The target is a DUF3237 family protein from Phenylobacterium.

Target sequence: MDNLTTEFAFEALVSIDVATKIGDTALGKRRFIGITGGTFKGPRIEGEVIPGGADWQTVRADGVTVIDAIYALKTTDGAVIAVRNLGLVSPRRMAAAMSAPAPPSTRPRGRTTG

Starting antibody Fv, with heavy (HC) and light (LC) chains each numbered sequentially: VH: QVQLVQSGAEVKKPGSSVKVSCKASGGSVSNYVISWVRQAPGQGLEWMGWIIHAEGTINYAQKFQGRVIITADESSNTAYMELNSLKSEDTAVYYCAKLMLLYPISSPSITFNALGIWGQGTMVTVSS VL: DIVLTQTPLSLPVSLGDQASISCRSSQSLVDSDGDNYLHWYLQKPGQSPKLLIYKASDRFSGVPDRFSGSGSGTDFTLKISRVEAEDLGVYFCSQSVHLGPYTFGAGTKLELK

Here is the predicted structure of the unmutated complex.
Amino acid sequence: MDNLTTEFAFEALVSIDVATKIGDTALGKRRFIGITGGTFKGPRIEGEVIPGGADWQTVRADGVTVIDAIYALKTTDGAVIAVRNLGLVSPRRMAAAMSAPAPPSTRPRGRTTG
Amino acid sequence: QVQLVQSGAEVKKPGSSVKVSCKASGGSVSNYVISWVRQAPGQGLEWMGWIIHAEGTINYAQKFQGRVIITADESSNTAYMELNSLKSEDTAVYYCAKLMLLYPISSPSITFNALGIWGQGTMVTVSS
Amino acid sequence: DIVLTQTPLSLPVSLGDQASISCRSSQSLVDSDGDNYLHWYLQKPGQSPKLLIYKASDRFSGVPDRFSGSGSGTDFTLKISRVEAEDLGVYFCSQSVHLGPYTFGAGTKLELK
């Protein structure tokens, strides 16, 4: 299929606890961040984040954090939506509860030549 | 459900110390940001500091720097606040509270927010 | 430290009235993310404070929709559309900018006429 389109559906602001460190693995340092609630809002839907999900993270040796958050939403009209958020975060000095509340800066790198 | 249960009321003499406990249930105190806030009789609320035990991080309010010691013990799931060199103006109800951490899932930057869960308070009376 | 000034300090009401409480900050409460870090608590007699509104306008879980917060920068308002008996008590605004020092307003006592 040669037409890929995207549409803004919603943005979630989750409440969390401080990360639990799992330990070192071949893929990097494993940790998870428990999701304890929150809100979401989009142009057509809004509601609350259901407690009990988690963001399962791996911090790779190159400093990239792999995000794998699995959680559920409840809309104001009672529908339940399952969500899985997969992502990568560049190695800036961010994340964790002790960081300033600024988003990390991620820049795509071009590969024009070796 | 996260709950914070504090130790009972205390009566102290000037110059002594008090150590108030705050036992967590429904989760690990090590994974909380625990703040301590006091309220003198008929007065407003005054922040004393916070601890993140899992990160080994403590932030004290300037007014209490040098007199307050905030700790946590993972095995008992309890946070503590110790206030030394007590004076009559330290008479207050002392609260522990769990800070609400927010994380925009699309942008993993954690923010410190409001005090979402409070202990029941511990009255400390300092009198000669 | 950031000073928060609440007005009025006492607000007598009848049940069913609207109520409006102001909080003015000595400095902007907008942090680097563009959000306002101003929060509202209710303390009923003999109880610990309970969170109502965070980040100026977001209701905490379980808080009735008759409570609403508004404002930005230095001027903030808490409104109660229809006061009920369970709403009586002292309301505090608070700020959490810069990870501390956190400060609180002096409180507004919502009480029956």

All structures and binding outcomes here are computed, not measured.

## Trial 1

Q: HC Leu101 packs against target Ile16 and pairs with its backbone, while HC Ser106 hydrogen-bonds to target Glu11. How does HC Leu101Val + Ser106Lys affect the thermodynamic favourability of binding?

A: It is predicted to fall sharply, so the starting design remains the baseline. No reliable pose emerges to show which edit is responsible.

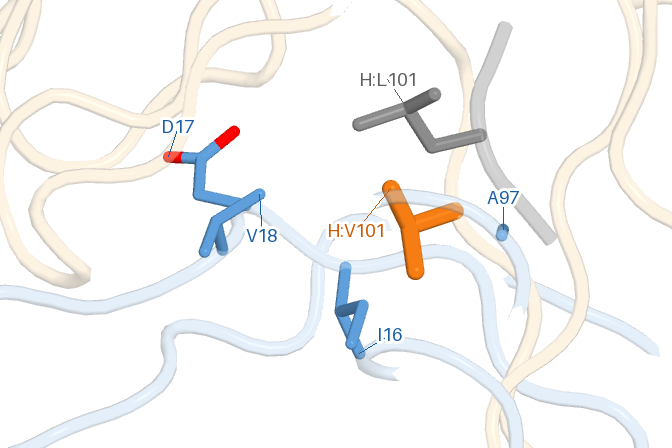
HC Leu101Val near target Ile16, Asp17 and Val18, with the old side chain gray, the new one orange and target residues blue. The close-ups each come from a single predicted structure, whose polar contacts are dashed; some don't hold up in repeat predictions, and the text doesn't count them.

## Trial 2

Q: HC Pro104 rests on target Leu13, while HC Gly56, Ile58 and Phe112 have no consistent target contact. Does HC Gly56Asp + Ile58Thr + Pro104Ser + Phe112Tyr improve binding over the baseline?

A: Yes, predicted binding improves, and all four edits carry forward. The pose shifts, HC Ser104 only grazes target Glu11, Ala12 and Leu13, and the other new residues form no lasting contact. These contacts do not explain the gain.

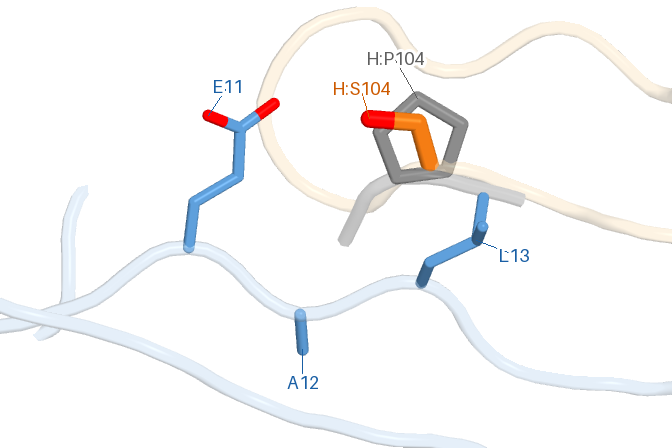
HC Pro104Ser beside target Glu11, Ala12 and Leu13.

## Trial 3

Q: HC Asn31 hydrogen-bonds to target Val18 and Thr20, and HC Ser106 to target Glu11. HC Leu102 lies against target Leu13 and Ser15. HC Tyr103 pairs with the target's Val14 backbone, touches its Val14 and Ile16, and hydrogen-bonds to its Asp55 and Gln57. Would you expect HC Asn31Arg + Leu102Pro + Tyr103Met + Ser106Arg to destabilise the complex?

A: Yes, severe destabilisation is predicted, with no dependable pose, and the baseline stays. Proline may distort the paired backbone, and methionine lacks tyrosine's hydroxyl, but no edit is isolated.

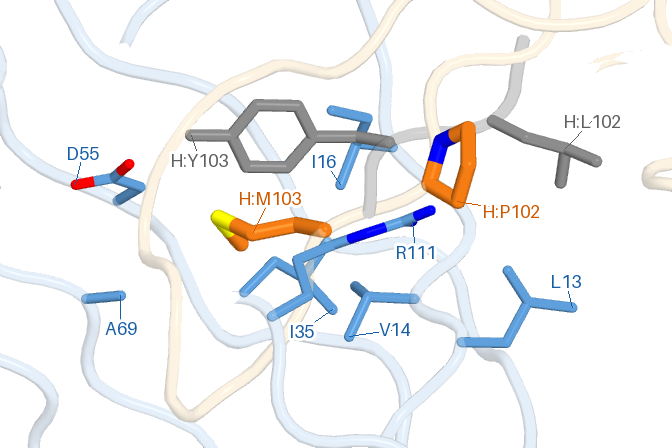
HC Leu102Pro + Tyr103Met near target Leu13, Val14, Ile16 and Asp55.

## Trial 4

Q: HC Tyr32 touches target Asp17, HC Leu101 target Ile16 and Val18, and HC Ile105 target Ala12 and Asn85. HC Tyr103 reaches across target Val14 and Ile16 to Asp55 and Gln57. What does HC Tyr32Phe + Leu101Ile + Tyr103Arg + Ile105Leu do to the favourability of binding?

A: It is predicted to stay about the same, so the baseline holds. In a shifted pose, HC Phe32 and Ile101 keep the old contacts, and HC Leu105 packs against target Ala12. HC Arg103 retains backbone pairing but trades the ring's contacts for a salt bridge to target Asp55. Gains and losses may cancel.

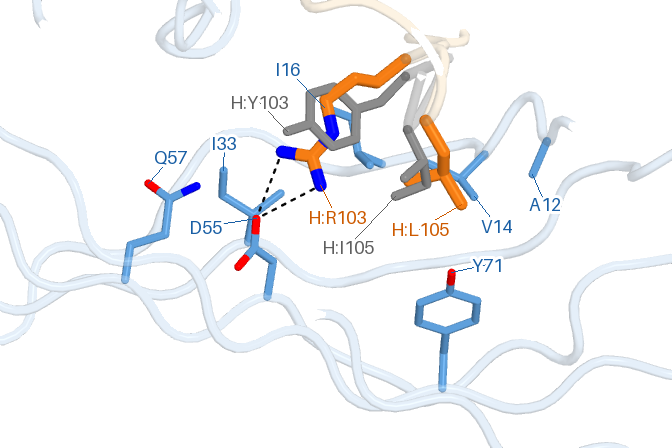
HC Tyr103Arg + Ile105Leu near target Ala12, Val14 and Asp55, with the old binder overlaid on the new pose.

## Trial 5

Q: HC Tyr32 sits against target Asp17, and HC Ile110 against target Ile16. Does the HC Tyr32Gln + Ile110Tyr version bind better than the baseline?

A: No, predicted binding declines, and the edits are dropped. The pose moves, with HC Tyr110 still on target Ile16 but HC Gln32 only brushing target Asp17 and Val18. Losing the ring at HC position 32 may cost packing, though either edit could be responsible.

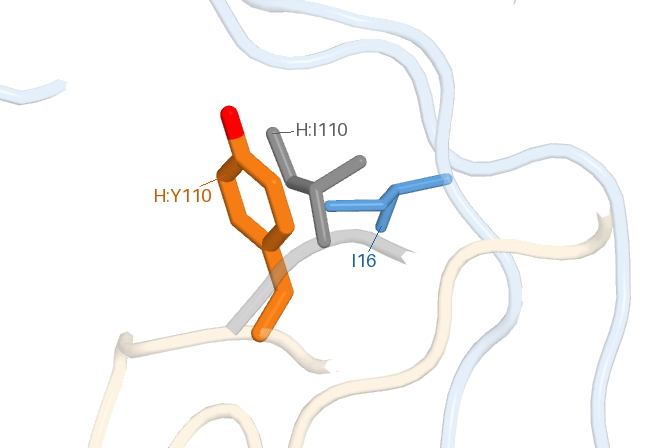
HC Ile110Tyr beside target Ile16.

## Trial 6

Q: HC Leu101 covers target Ile16 and Val18, while HC Tyr103 touches target Val14 and Ile16 and hydrogen-bonds to target Asp55 and Gln57. Would HC Leu101Phe + Tyr103Phe destabilise the complex?

A: Yes, the complex is expected to be far less stable, and the baseline stands. HC Phe101 keeps leucine's contacts, but HC Phe103 retains only backbone pairing. As the pose shifts, HC Glu55 leaves target Val18, and HC Pro108 leaves target Ile67 and Val89. Both the missing hydroxyl and the added bulk may matter.

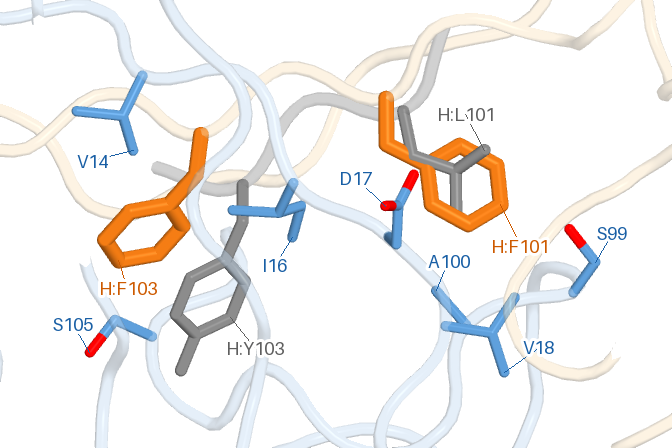
HC Leu101Phe + Tyr103Phe near target Val14, Ile16 and Val18, with the old binder overlaid on the new pose.

## Trial 7

Q: HC Ala54 skims target Val18, Ala19 and Lys21, and HC Lys98 forms a salt bridge with target Asp17. HC Leu101 and Tyr103 pair with target Ile16 and Val14. How does HC Ala54Gly + Lys98Glu + Leu101Met + Tyr103Leu affect the favourability of binding?

A: Computed favourability drops steeply, and no edit is kept. The pose is unresolved. Glutamate could repel target Asp17, and leucine cannot replace tyrosine's side-chain hydrogen bonds, but these effects are not separated.

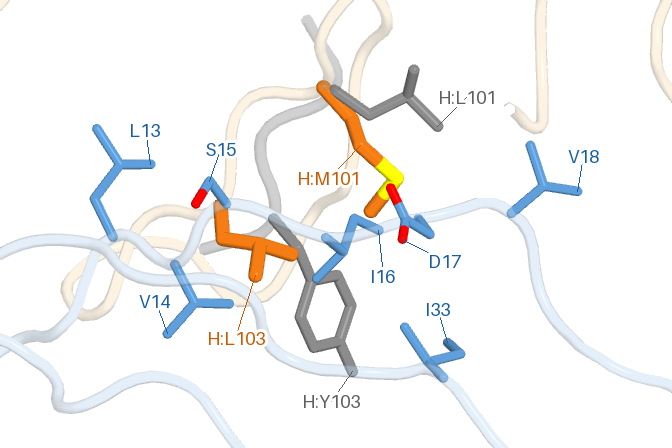
HC Leu101Met + Tyr103Leu near target Val14, Ile16 and Val18, with the variant overlaid on the baseline pose.

## Trial 8

Q: HC Lys98 balances the charge of target Asp17, whose neighbours Ile16 and Val18 meet HC Leu101. Does HC Lys98Ser + Leu101Phe improve on the baseline?

A: No, predicted binding is much weaker, and the baseline remains. There is no trustworthy pose. Serine cannot form the salt bridge, though the phenylalanine could also account for the loss.

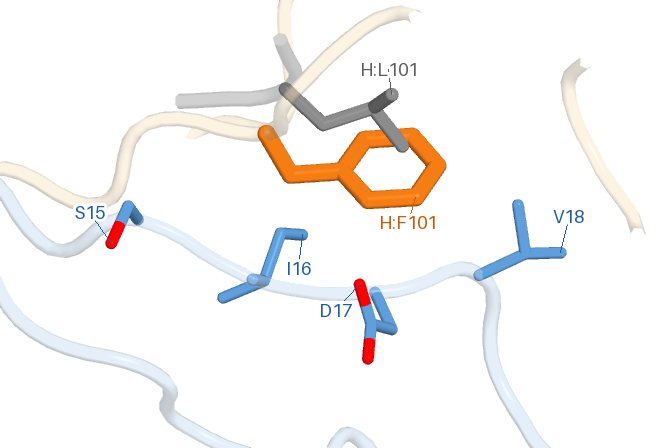
HC Leu101Phe near target Ser15 through Val18, with the variant overlaid on the baseline pose.

## Trial 9

Q: HC Leu101 meets target Ile16 through both backbone and side chain, and also touches target Val18. Would you expect HC Leu101Phe alone to destabilise the complex?

A: Yes, strong destabilisation is predicted, and the edit is discarded. No reliable pose is found. The ring kept its contacts in Trial 6, but every variant carrying it fares far worse, suggesting that its bulk is awkward beside the paired backbones.

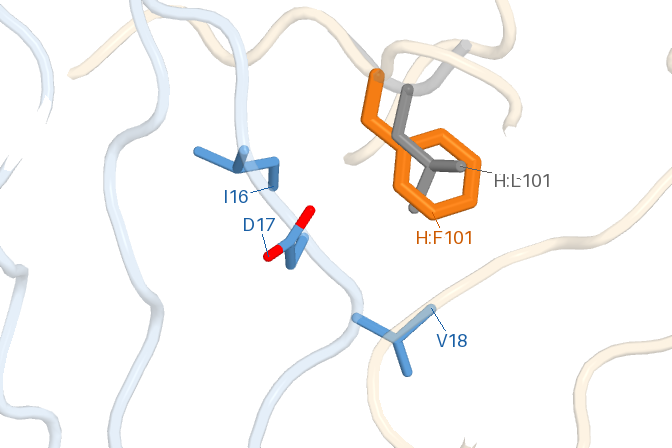
HC Leu101Phe beside target Ile16, Asp17 and Val18.

## Trial 10

Q: HC Asn31 hydrogen-bonds to the target's Val18 backbone and Thr20, while HC Ile110 leans on target Ile16. How does the favourability of binding respond to HC Asn31Glu + Ile110Leu?

A: It is predicted to go far down, leaving the baseline unchanged. No convincing pose emerges. Glutamate lacks asparagine's side-chain hydrogen-bond donor and brings negative charge near target Asp17, although leucine's different shape may contribute too.

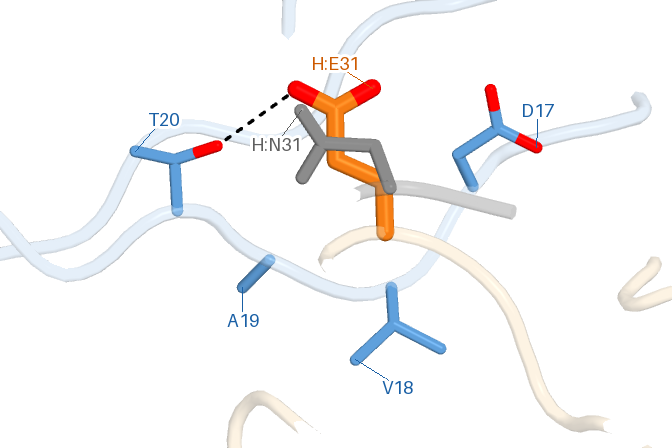
HC Asn31Glu near target Asp17 through Thr20.

## Trial 11

Q: HC Leu101 still lies against target Ile16 and Val18. Does HC Leu101Ile alone give better binding than the baseline?

A: Yes, modelled binding improves, and this becomes the baseline. HC Ile101 keeps its pairing and packing with target Ile16 but leaves Val18. In the adjusted pose, HC Ile105, Pro108 and Ile110 gain target Ala69, Ala97 and Met98 respectively. HC Ile105 loses its backbone bond to target Ala12, and HC Pro108 loses target Ile67.

Isoleucine's beta branching may suit strand pairing. Valine shares that branching, so its smaller size or the accompanying lysine may explain Trial 1. The other edits in Trial 4 may have masked isoleucine's benefit.

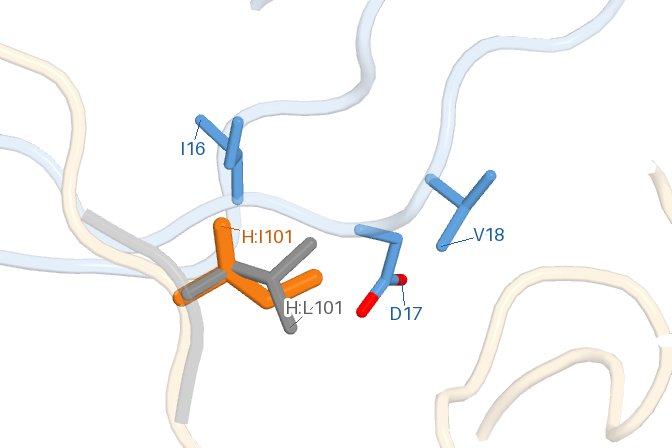
HC Leu101Ile near target Ile16, Asp17 and Val18, with the old binder overlaid on the new pose.

## Trial 12

Q: HC Tyr112 now rests on target Pro101. Would HC Tyr112Val destabilise the complex?

A: Yes, computed stability falls greatly, so tyrosine stays. HC Val112 makes no sustained contact, and the shifted pose loses the packing of HC Glu55, Tyr103 and Pro108 against target Val18, Asp55 and Ala97 respectively. Aromatic rings stack well on proline, and valine is probably too short to reach.

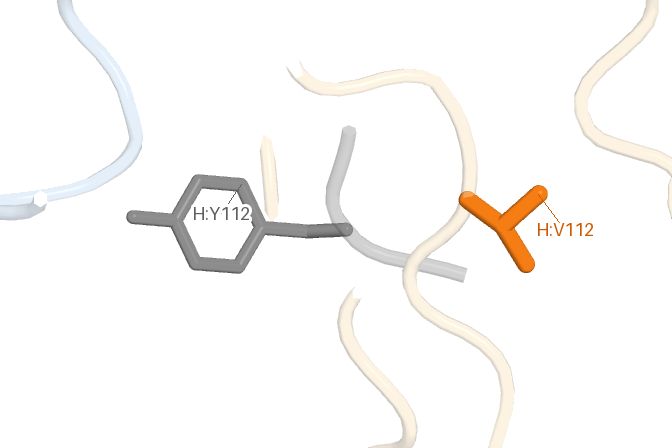
HC Tyr112Val, with the old binder overlaid on the new pose and no target residue near enough to draw.

## Trial 13

Q: HC Asn59 has no regular target contact. HC Ile110 touches target Ile16, Ala97 and Met98 and bonds to that alanine's backbone. How does HC Asn59His + Ile110Pro affect the favourability of binding?

A: It is predicted to go down, and neither edit is kept. HC His59 stays unengaged, and HC Pro110 only grazes target Ile16. The pose shifts, losing packing at target Asp55, Ala69 and Ala97. Proline's short reach and missing backbone NH are plausible causes, though it is not tested alone.

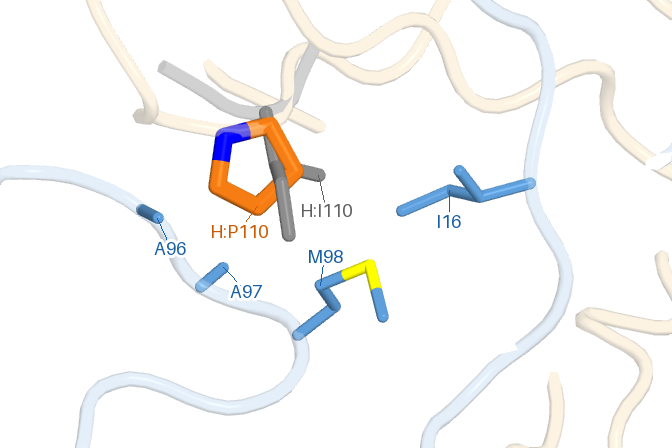
HC Ile110Pro near target Ile16, Ala97 and Met98.

## Trial 14

Q: HC Pro108 contacts target Val89, Arg93 and Ala97, and LC Leu99 contacts target Pro101. Does HC Pro108Phe + LC Leu99Phe improve binding over the baseline?

A: Yes, predicted binding improves, and both edits join the baseline. The pose adjusts, placing HC Phe108 against target Ile67, Val89 and Met94, with LC Phe99 on target Pro101. The rings probably cover these nonpolar surfaces better, but their separate contributions are unknown.

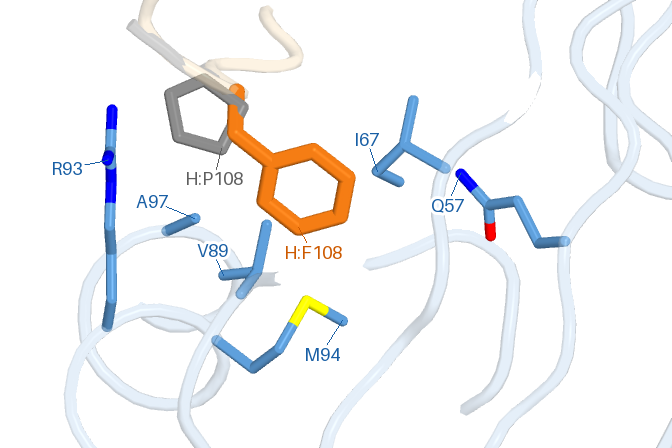
HC Pro108Phe among target Ile67, Val89, Arg93, Met94 and Ala97.

## Trial 15

Q: HC Tyr32 lies against target Asp17, while LC Ser96 has no persistent contact. Would you expect HC Tyr32Phe + LC Ser96Thr to destabilise the complex?

A: No, predicted stability is about the same, and the baseline is retained. Despite a shift in pose, HC Phe32 still meets target Asp17, and LC Thr96 remains unengaged. The ring at HC position 32 seems to matter more than its hydroxyl.

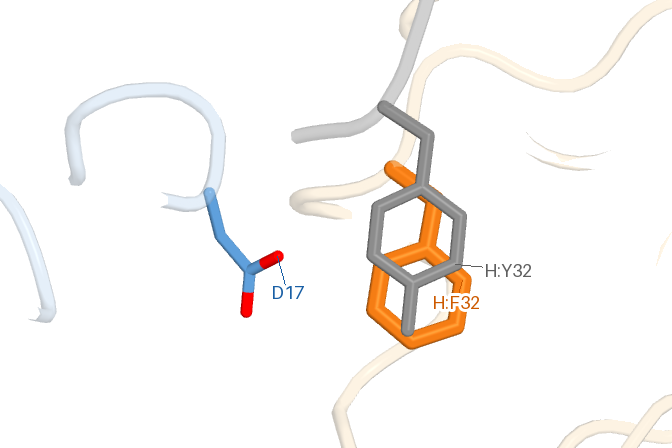
HC Tyr32Phe beside target Asp17.

## What the predictions favour

The best design comes from Trial 14 and is predicted to bind far better than the start, with a confidently modelled interface. It carries HC Gly56Asp + Ile58Thr + Leu101Ile + Pro104Ser + Pro108Phe + Phe112Tyr and LC Leu99Phe.

Final sequence: VH: QVQLVQSGAEVKKPGSSVKVSCKASGGSVSNYVISWVRQAPGQGLEWMGWIIHAEDTTNYAQKFQGRVIITADESSNTAYMELNSLKSEDTAVYYCAKLMILYSISSFSITYNALGIWGQGTMVTVSS VL: DIVLTQTPLSLPVSLGDQASISCRSSQSLVDSDGDNYLHWYLQKPGQSPKLLIYKASDRFSGVPDRFSGSGSGTDFTLKISRVEAEDLGVYFCSQSVHFGPYTFGAGTKLELK

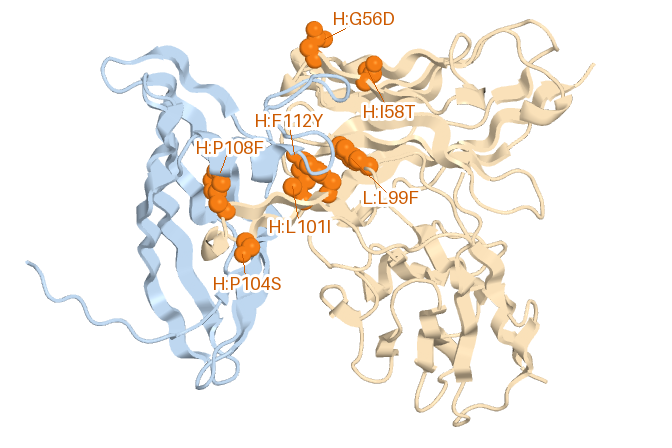
The final complex, with the target pale blue, the binder pale orange and side chains that differ from the start as orange spheres.

The predictions favour a third HC binding loop that pairs backbone to backbone with target Val14 and Ile16. Isoleucine does best at HC 101. Tyrosine at HC 103 combines packing with a hydrogen bond to target Asp55, although arginine may be tolerated. Nearby, the models favour keeping HC Lys98 and an aromatic ring at HC 32 against target Asp17, with HC Asn31 hydrogen-bonding along target Val18 to Thr20.

Hydrophobic and aromatic side chains supply most of the rest. HC Leu102 covers target Leu13, HC Ile105 meets target Ala69 and Tyr71, and HC Ile110 meets target Ile16. HC Phe108 lies against target Ile67, Val89 and Met94, while HC Tyr112 and LC Phe99 finish on target Pro104 and Pro101 respectively.

The clearest predicted liabilities are phenylalanine at HC 101 and valine at HC 112. Combined edits also caution, less firmly, against charged residues at HC 31, losing the ring at HC 32 or the lysine at HC 98, purely nonpolar side chains at HC 103, basic ones at HC 106, and proline at HC 102 or 110.